# Mutating a nanobody against a putative pterin-4-alpha-carbinolamine dehydratase

The target was a putative pterin-4-alpha-carbinolamine dehydratase from Colwellia psychrerythraea, and the binder was a 126-residue nanobody.

Target sequence: MTVQSNNKLASQVCEACHVDAPKVSDEELKELIGLIPDWVPQVRDNVMMLEREYKFKNYKLAWAFANKVSELAESEFHHPSILLEWGKVTVTWWTHSIGGLHKNDFICAAKTDQLGD

Starting nanobody: QVQLVESGGGSVQAGGSLRLSCAASGNTSSIKSMGWFRQAPGKEREGVAALSIKYGLKYYADSVKGRFTVSLDNAKNTVYLQMNSLKPEDTALYYCAAVDEDLFTTILEPEKYDYWGQGTQVTVSA

This is the structural model for those sequences.
């Protein structure tokens, strides 16, 4: 079996992020966003976030996916918002302590991709 | 090769509203970010509101958040700035700007923009 996950982000481990950590630069954003093309950058109250919607046939399947995302968040000690709706889960990653995006958000977005296919 | 023409400026009493327009012409298909900037006498030019065309991101300076709204009409290649609840501190020459690059955290920095309009004056009286 050859599992060719070329998403190098998903193989990385989230780092501790202190309140003084710098946000990713625009140069870094351009590079990193290209590695997770299904994620859409969003800005809410001038805080940049990464967001993706996942669609499912029913609530039970959406709920199961939301639980997988929650388990990922606990294992990485980095937590997203998760909006669970009938047939849809919206996952949003950002780093609250810095009010923006850290490399951890991209790592976790890439790991979330692996959960959804 | 991109020309930007602002309109909609004028004089208004505090608490009033104005809507600025910025029509883009020329090679507009290459534009990826557009924004509104302003300069009051004795102050540096500052970002007011900007948008990323591809991602639909909208950014606002803290001083205008909740009062100003930036929007884009793709069909007319026109960016708008709806200014509500105007204050005397909003008095400035307002410029439209554009650039052929996706901007994110730097989208309100004037030095990142290549194309500029001539400006339209907004005056808010007490």
């Amino acid at each position: 079996m050859t599992v060719q996950s070329n998403n190098k982000l998903a193989s990385q481990v989230c780092e501790a992020c202190h309140v003084d950590a710098p946000k990713v630069s625009d140069e870094e954003l351009k590079e990193l966003i290209g590695l997770i093309p299904d994620w859409v950058p969003q800005v809410r109250d001038n805080v940049m976030m990464l967001e993706r919607e996942y669609k499912f046939k029913n609530y039970k399947l959406a709920w199961a996916f939301a639980n997988k995302v929650s388990e990922l968040a606990e294992s990485e000690f980095h937590h997203p918002s998760i909006l669970l709706e009938w047939g849809k889960v919206t996952v949003t990653w950002w780093t609250h302590s810095i009010g923006g995006l850290h490399k951890n958000d991209f790592i976790c977005a890439a790991k979330t991709d692996q959960l959804g296919d | 090769q991109v020309q930007l023409v602002e309109s909609g400026g004028g004089s208004v009493q505090a608490g009033g509203s104005l809507r600025l327009s910025c029509a883009a012409s020329g090679n507009t298909s290459s534009i990826k970010s557009m924004g509104w900037f302003r300069q009051a006498p004795g102050k540096e030019r500052e970002g007011v509101a900007a948008l990323s065309i591809k991602y639909g991101l909208k950014y606002y300076a803290d001083s205008v958040k909740g009062r100003f709204t930036v929007s884009l009409d793709n069909a007319k290649n026109t960016v708008y700035l709806q200014m509500n609840s105007l204050k005397p501190e909003d008095t400035a020459l307002y410029y439209c700007a554009a650039v052929d690059e996706d901007l994110f955290t730097t989208i309100l920095e004037p030095e990142k923009y290549d194309y500029w309009g001539q400006g339209t004056q907004v005056t808010v009286s007490a």

The target's site spanned helical residues D26, L29, K30 and I33, strand residues V40, P41, Q42, V43 and M48, and neighboring loops. The nanobody's CDR2 lay against the strand residues, and its CDR3 against the helical ones. Numbering runs sequentially along each chain, without an antibody scheme. Every structure and outcome here was a computer prediction, with nothing measured at the bench.

## 1. Y55R

Carrying Y55R, the binder was predicted to attach far less firmly. Its Y55, in CDR2, had packed on the target's P41, and with arginine the complex could not be placed reliably. A flexible, charged chain was probably a poor substitute for an aromatic face against proline.

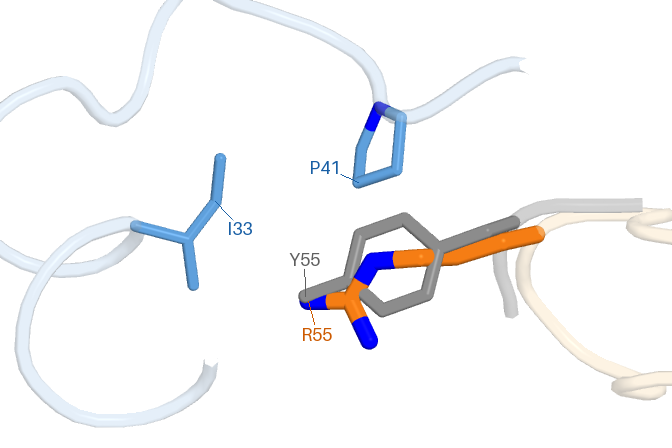
Y55R near the target's I33 and P41, with the old side chain gray, the new one orange and target residues blue. The close-ups each come from a single predicted structure, whose polar contacts are dashed; the discussion ignores those that don't recur across predictions.

## 2. Y55S

The expected effect of Y55S on affinity was strongly detrimental. Again no dependable binding arrangement emerged. Serine offered a hydroxyl but no ring, suggesting that tyrosine's broad surface was what mattered against the target's P41.

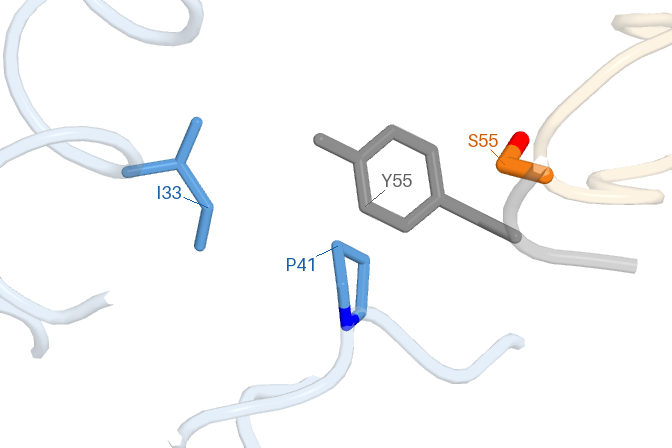
Y55S with the target's I33 and P41.

## 3. T106K

T106K appeared unfavorable to predicted binding. The binder's T106, in CDR3, had packed on the target's D26 and hydrogen-bonded to it through both backbone and side chain. Lysine might have paired with that aspartate, but the docking became uncertain. Perhaps the position needed a compact residue more than a complementary charge.

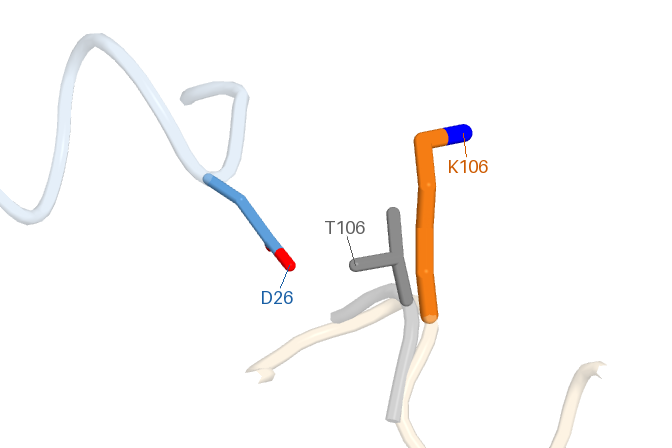
T106K beside the target's D26.

## 4. L103F

Under L103F, computed affinity hardly moved. Both leucine and phenylalanine only grazed the target's D26 from CDR3, so the ring found little to pack against. The binder's E101 also stopped packing on the target's K30, at no evident cost. The mutation was not kept.

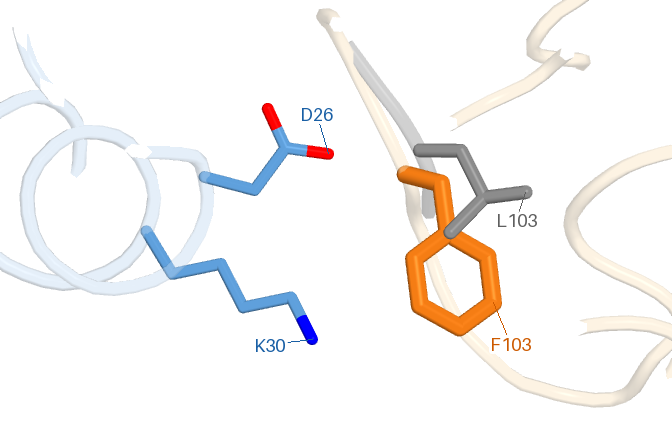
L103F near the target's D26 and K30.

## 5. Y55L

For Y55L, the prediction was weaker binding than the best design so far, still the starting nanobody. Tyrosine's packing on the target's P41 gave way to an unsettled complex. The setback was smaller than with arginine or serine, suggesting that nonpolar bulk replaced part of what the ring provided.

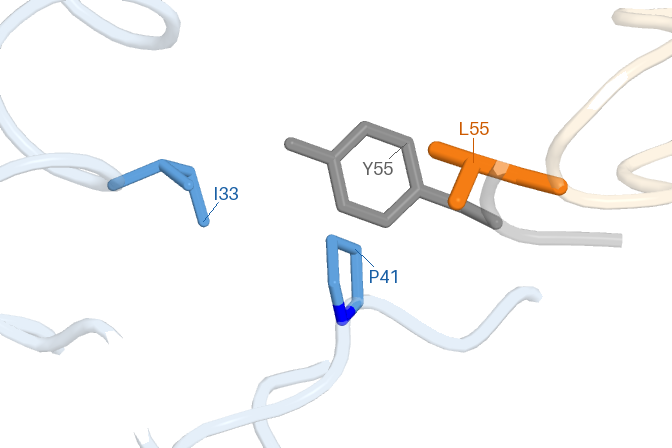
Y55L with the target's I33 and P41.

## 6. T105Y

With T105Y, the binder was expected to hold the target far more firmly. Threonine at this CDR3 position had hydrogen-bonded to the target's D26 through backbone and side chain. Tyrosine kept the backbone bond, packed on the target's K23, L29 and M48, and hydrogen-bonded to the backbone of the target's L101. The ring probably covered nonpolar surface beyond threonine's reach while placing its hydroxyl at a polar edge. This became the best design so far.

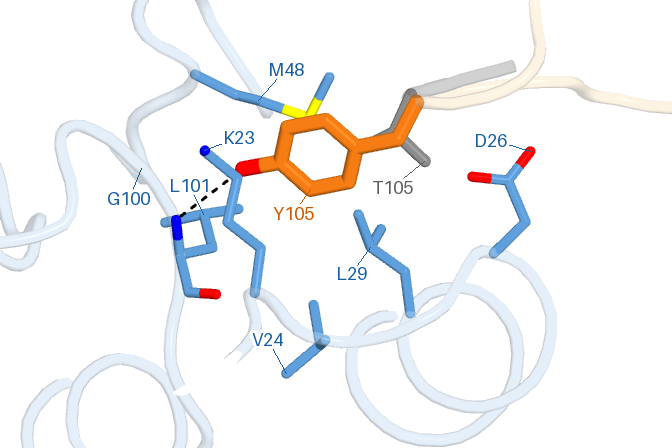
T105Y among the target's K23, D26, L29, M48 and L101.

## 7. F104L

The modelled effect of F104L on affinity was detrimental. The binder's F104, in CDR3, had packed on the target's D26, L29, K30 and M48. Leucine retained L29, M48 and the backbone hydrogen bond to D26, but no longer packed on D26 or K30. A new backbone bond from the binder's D102 to K30 apparently did not make up for the smaller side chain.

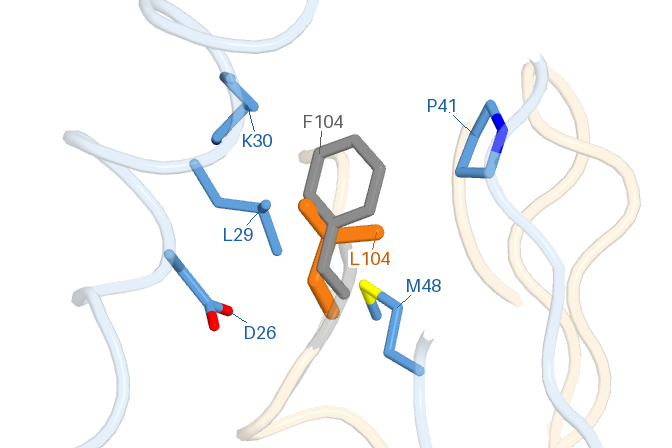
F104L with the target's D26, L29, K30 and M48.

## 8. L57Y

Added to the best design so far, L57Y seemed favorable to predicted binding. Leucine in CDR2 had packed on the target's P41, Q42 and V43. Tyrosine gave up Q42 and reached M48, plausibly a better partner for an aromatic ring. L57Y was carried forward alongside T105Y.

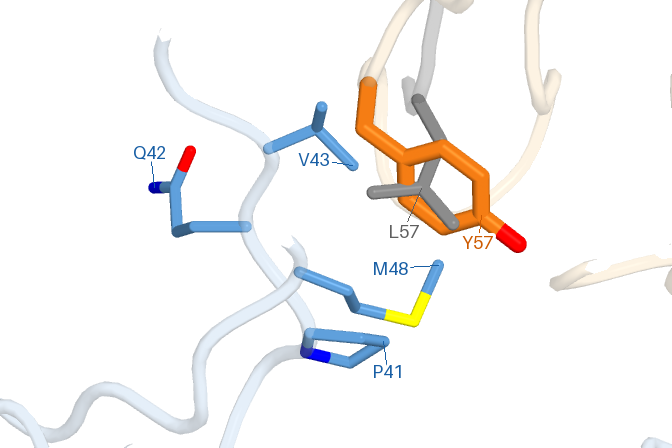
L57Y against the target's P41, Q42, V43 and M48.

## 9. Y55L + Y57F

Under Y55L + Y57F, predicted affinity fell. The binder's L55 still packed on the target's P41, whereas F57 kept V43 and M48 but lost P41. Framework residue K65 gained packing on the target's N46. Since Y55L had already fared poorly alone, the decline could not be pinned on removing the hydroxyl at 57.

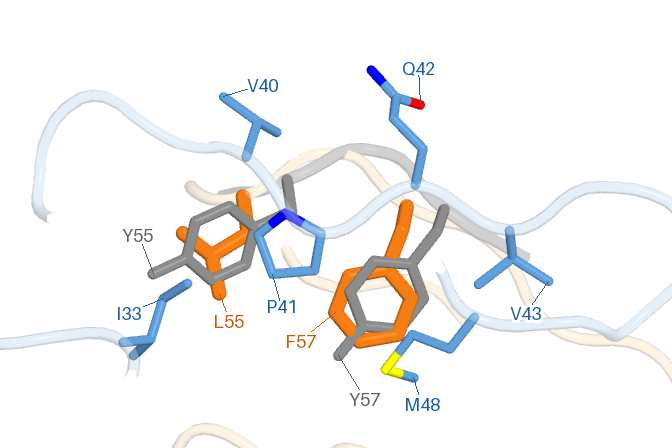
Y55L + Y57F near the target's P41, V43 and M48.

## 10. Y55L + Y57P

The prediction for Y55L + Y57P was much weaker binding than the best design so far. The binder's L55 again packed on the target's P41, but P57 only brushed P41 and V43 and missed M48. This differed from design 9 only at 57, so proline accounted for the steeper fall, perhaps through its short reach or its constraint on the loop.

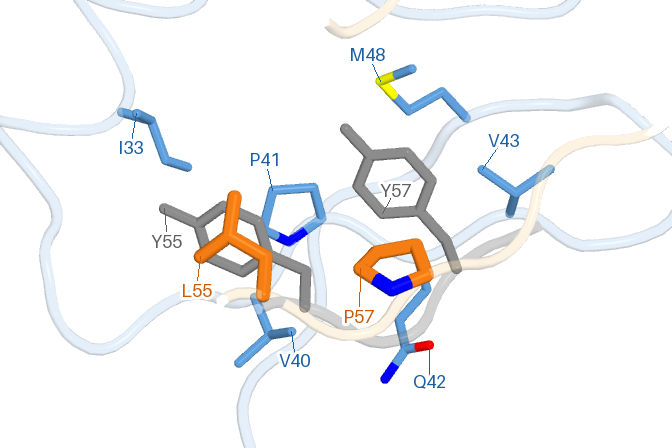
Y55L + Y57P near the target's P41, V43 and M48.

## 11. Y57T + K58R

Carrying Y57T + K58R, the binder was predicted to attach about as firmly as before. Its T57 lost the target's M48 but hydrogen-bonded to the backbone of P41 and packed on Q42 and V43. Position 58 stayed peripheral.

Elsewhere, the binder's Y55 gained packing on the target's I33 and F104 on P41, while Y59 lost its packing on N46 and Y60 its backbone bond there. Gains and losses may have cancelled, and neither mutation was kept.

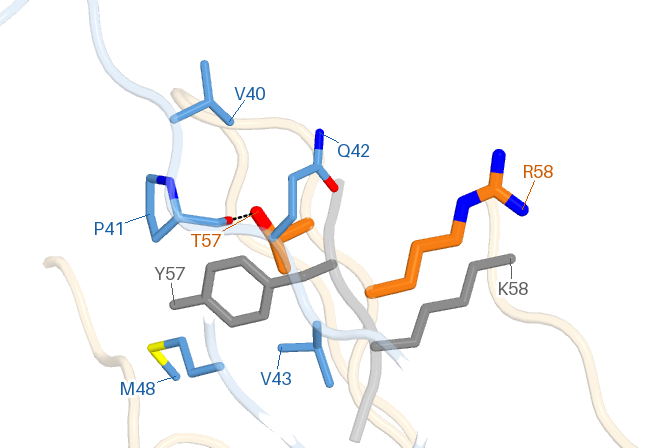
Y57T + K58R beside the target's P41, Q42, V43 and M48.

## 12. Y59F + T106I

The expected effect of Y59F + T106I on affinity was beneficial. In CDR2, F59 packed on the target's V43, N46 and M48, as tyrosine had. In CDR3, I106 lost threonine's side-chain hydrogen bond to the target's D26 but kept the backbone bond and packing.

The contacts did not explain the gain. Shedding hydroxyls may have made burial easier, but neither mutation was tested alone. Both joined the best design so far.

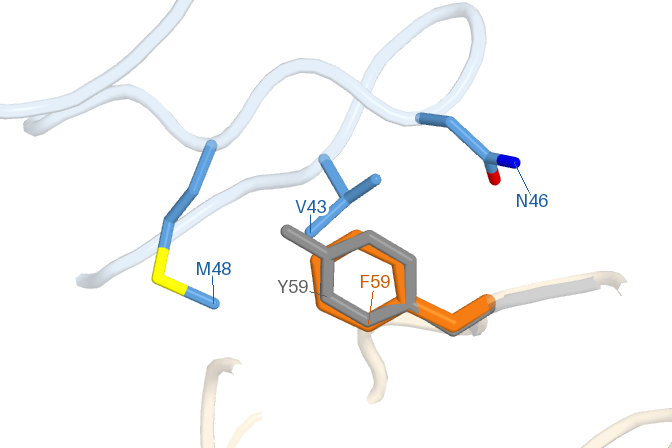
Y59F with the target's V43, N46 and M48.

## 13. Y57F + K58W

Y57F + K58W looked strongly unfavorable to predicted binding. The binder's F57 packed on the target's P41 and Q42, losing tyrosine's contacts with V43 and M48. W58 merely skimmed V43, much as lysine had. Tryptophan's bulk may have shifted the loop, though the two effects could not be separated.

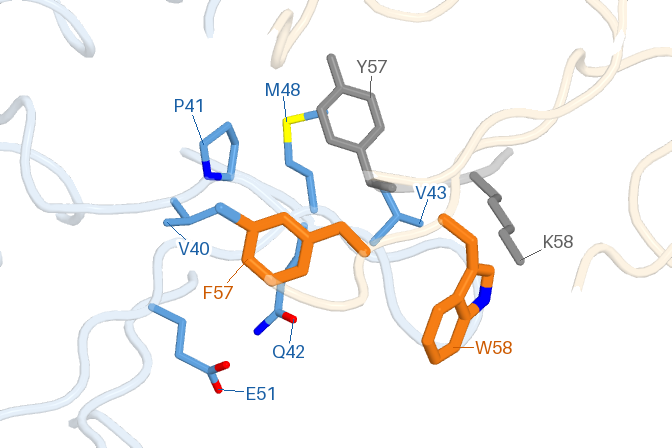
Y57F + K58W near the target's P41, Q42, V43 and M48.

## 14. F104D

Under F104D, computed affinity dropped sharply, and no trustworthy complex was obtained. The binder lost the ring that had packed on the target's D26, L29, K30 and M48. Aspartate probably brought charge against nonpolar surface and close to the like-charged D26, consistent with its faring worse than leucine.

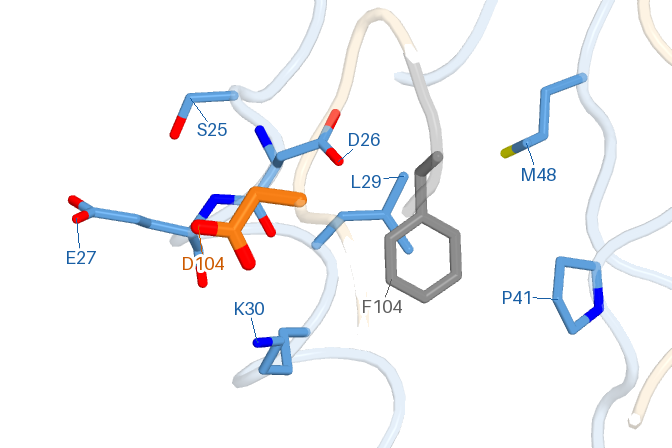
F104D laid onto the earlier design's pose, near the target's D26, L29, K30 and M48.

## 15. Y57I

For Y57I, predicted binding was weaker than in the best design so far. Isoleucine packed on the target's P41, Q42 and V43, like the original leucine, and missed M48. Tyrosine's advantage over both probably lay in spanning P41 to M48, and isoleucine lacked the hydrogen bond that threonine had offered instead.

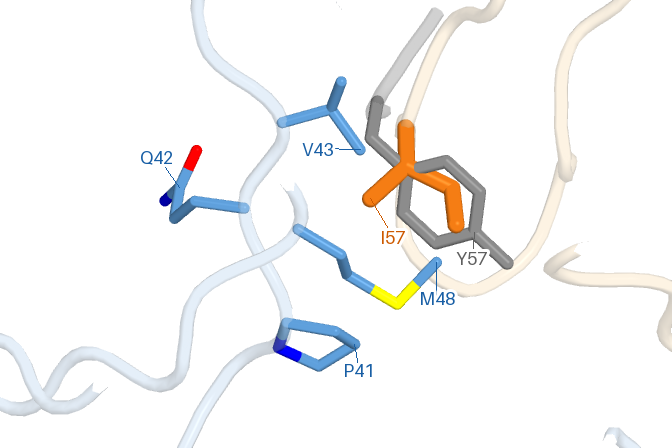
Y57I against the target's P41, Q42, V43 and M48.

## 16. I106F

With I106F, the binder was expected to attach less firmly. Phenylalanine kept both the packing on the target's D26 and the backbone hydrogen bond, so the contacts left the loss unexplained. Together with the lysine result, it suggested that this position suited compact, beta-branched side chains.

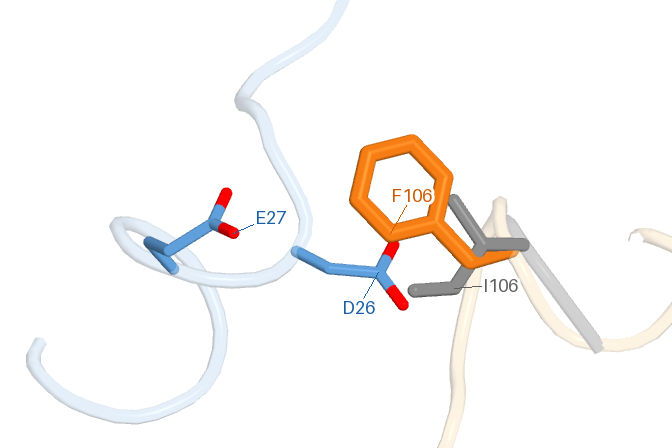
I106F beside the target's D26 and E27.

## What this target wants from a binder

The best design overall was design 12, carrying L57Y + Y59F + T105Y + T106I. It had a confidently modelled interface and was predicted to bind far better than the start.

Final nanobody: QVQLVESGGGSVQAGGSLRLSCAASGNTSSIKSMGWFRQAPGKEREGVAALSIKYGYKFYADSVKGRFTVSLDNAKNTVYLQMNSLKPEDTALYYCAAVDEDLFYIILEPEKYDYWGQGTQVTVSA

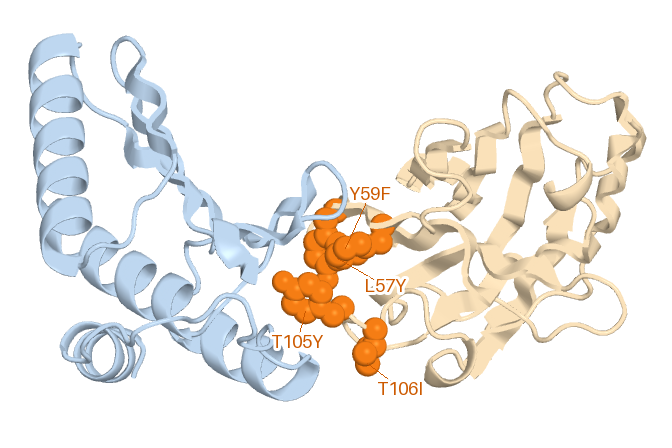
The final complex, with the target pale blue, the binder pale orange and side chains that differ from the start as orange spheres.

In CDR3, the predictions favored phenylalanine at 104 and tyrosine at 105, both covering the target's L29 and M48, with Y105 also bonding to the backbone of the target's L101. The backbone of binder residues 104 to 106 hydrogen-bonded to the target's D26, with a compact side chain preferred at 106.

In CDR2, they favored tyrosine at 55 against the target's P41, tyrosine at 57 across P41, V43 and M48, and a ring at 59 on V43, N46 and M48. Threonine at 57 broke even when paired with K58R. Around these contacts, the binder's E101 and K65 formed salt bridges with the target's K30 and D45, and the Y60 backbone bonded to N46, though none of these binder residues was mutated.

The predictions argued against giving up the rings at 55 and 104, especially for small or charged residues, against proline or aliphatic side chains at 57, and against lysine or phenylalanine at 106. Extra bulk at the peripheral positions 58 and 103 brought no predicted gain, whereas rings helped where they could reach the target's nonpolar patch around M48.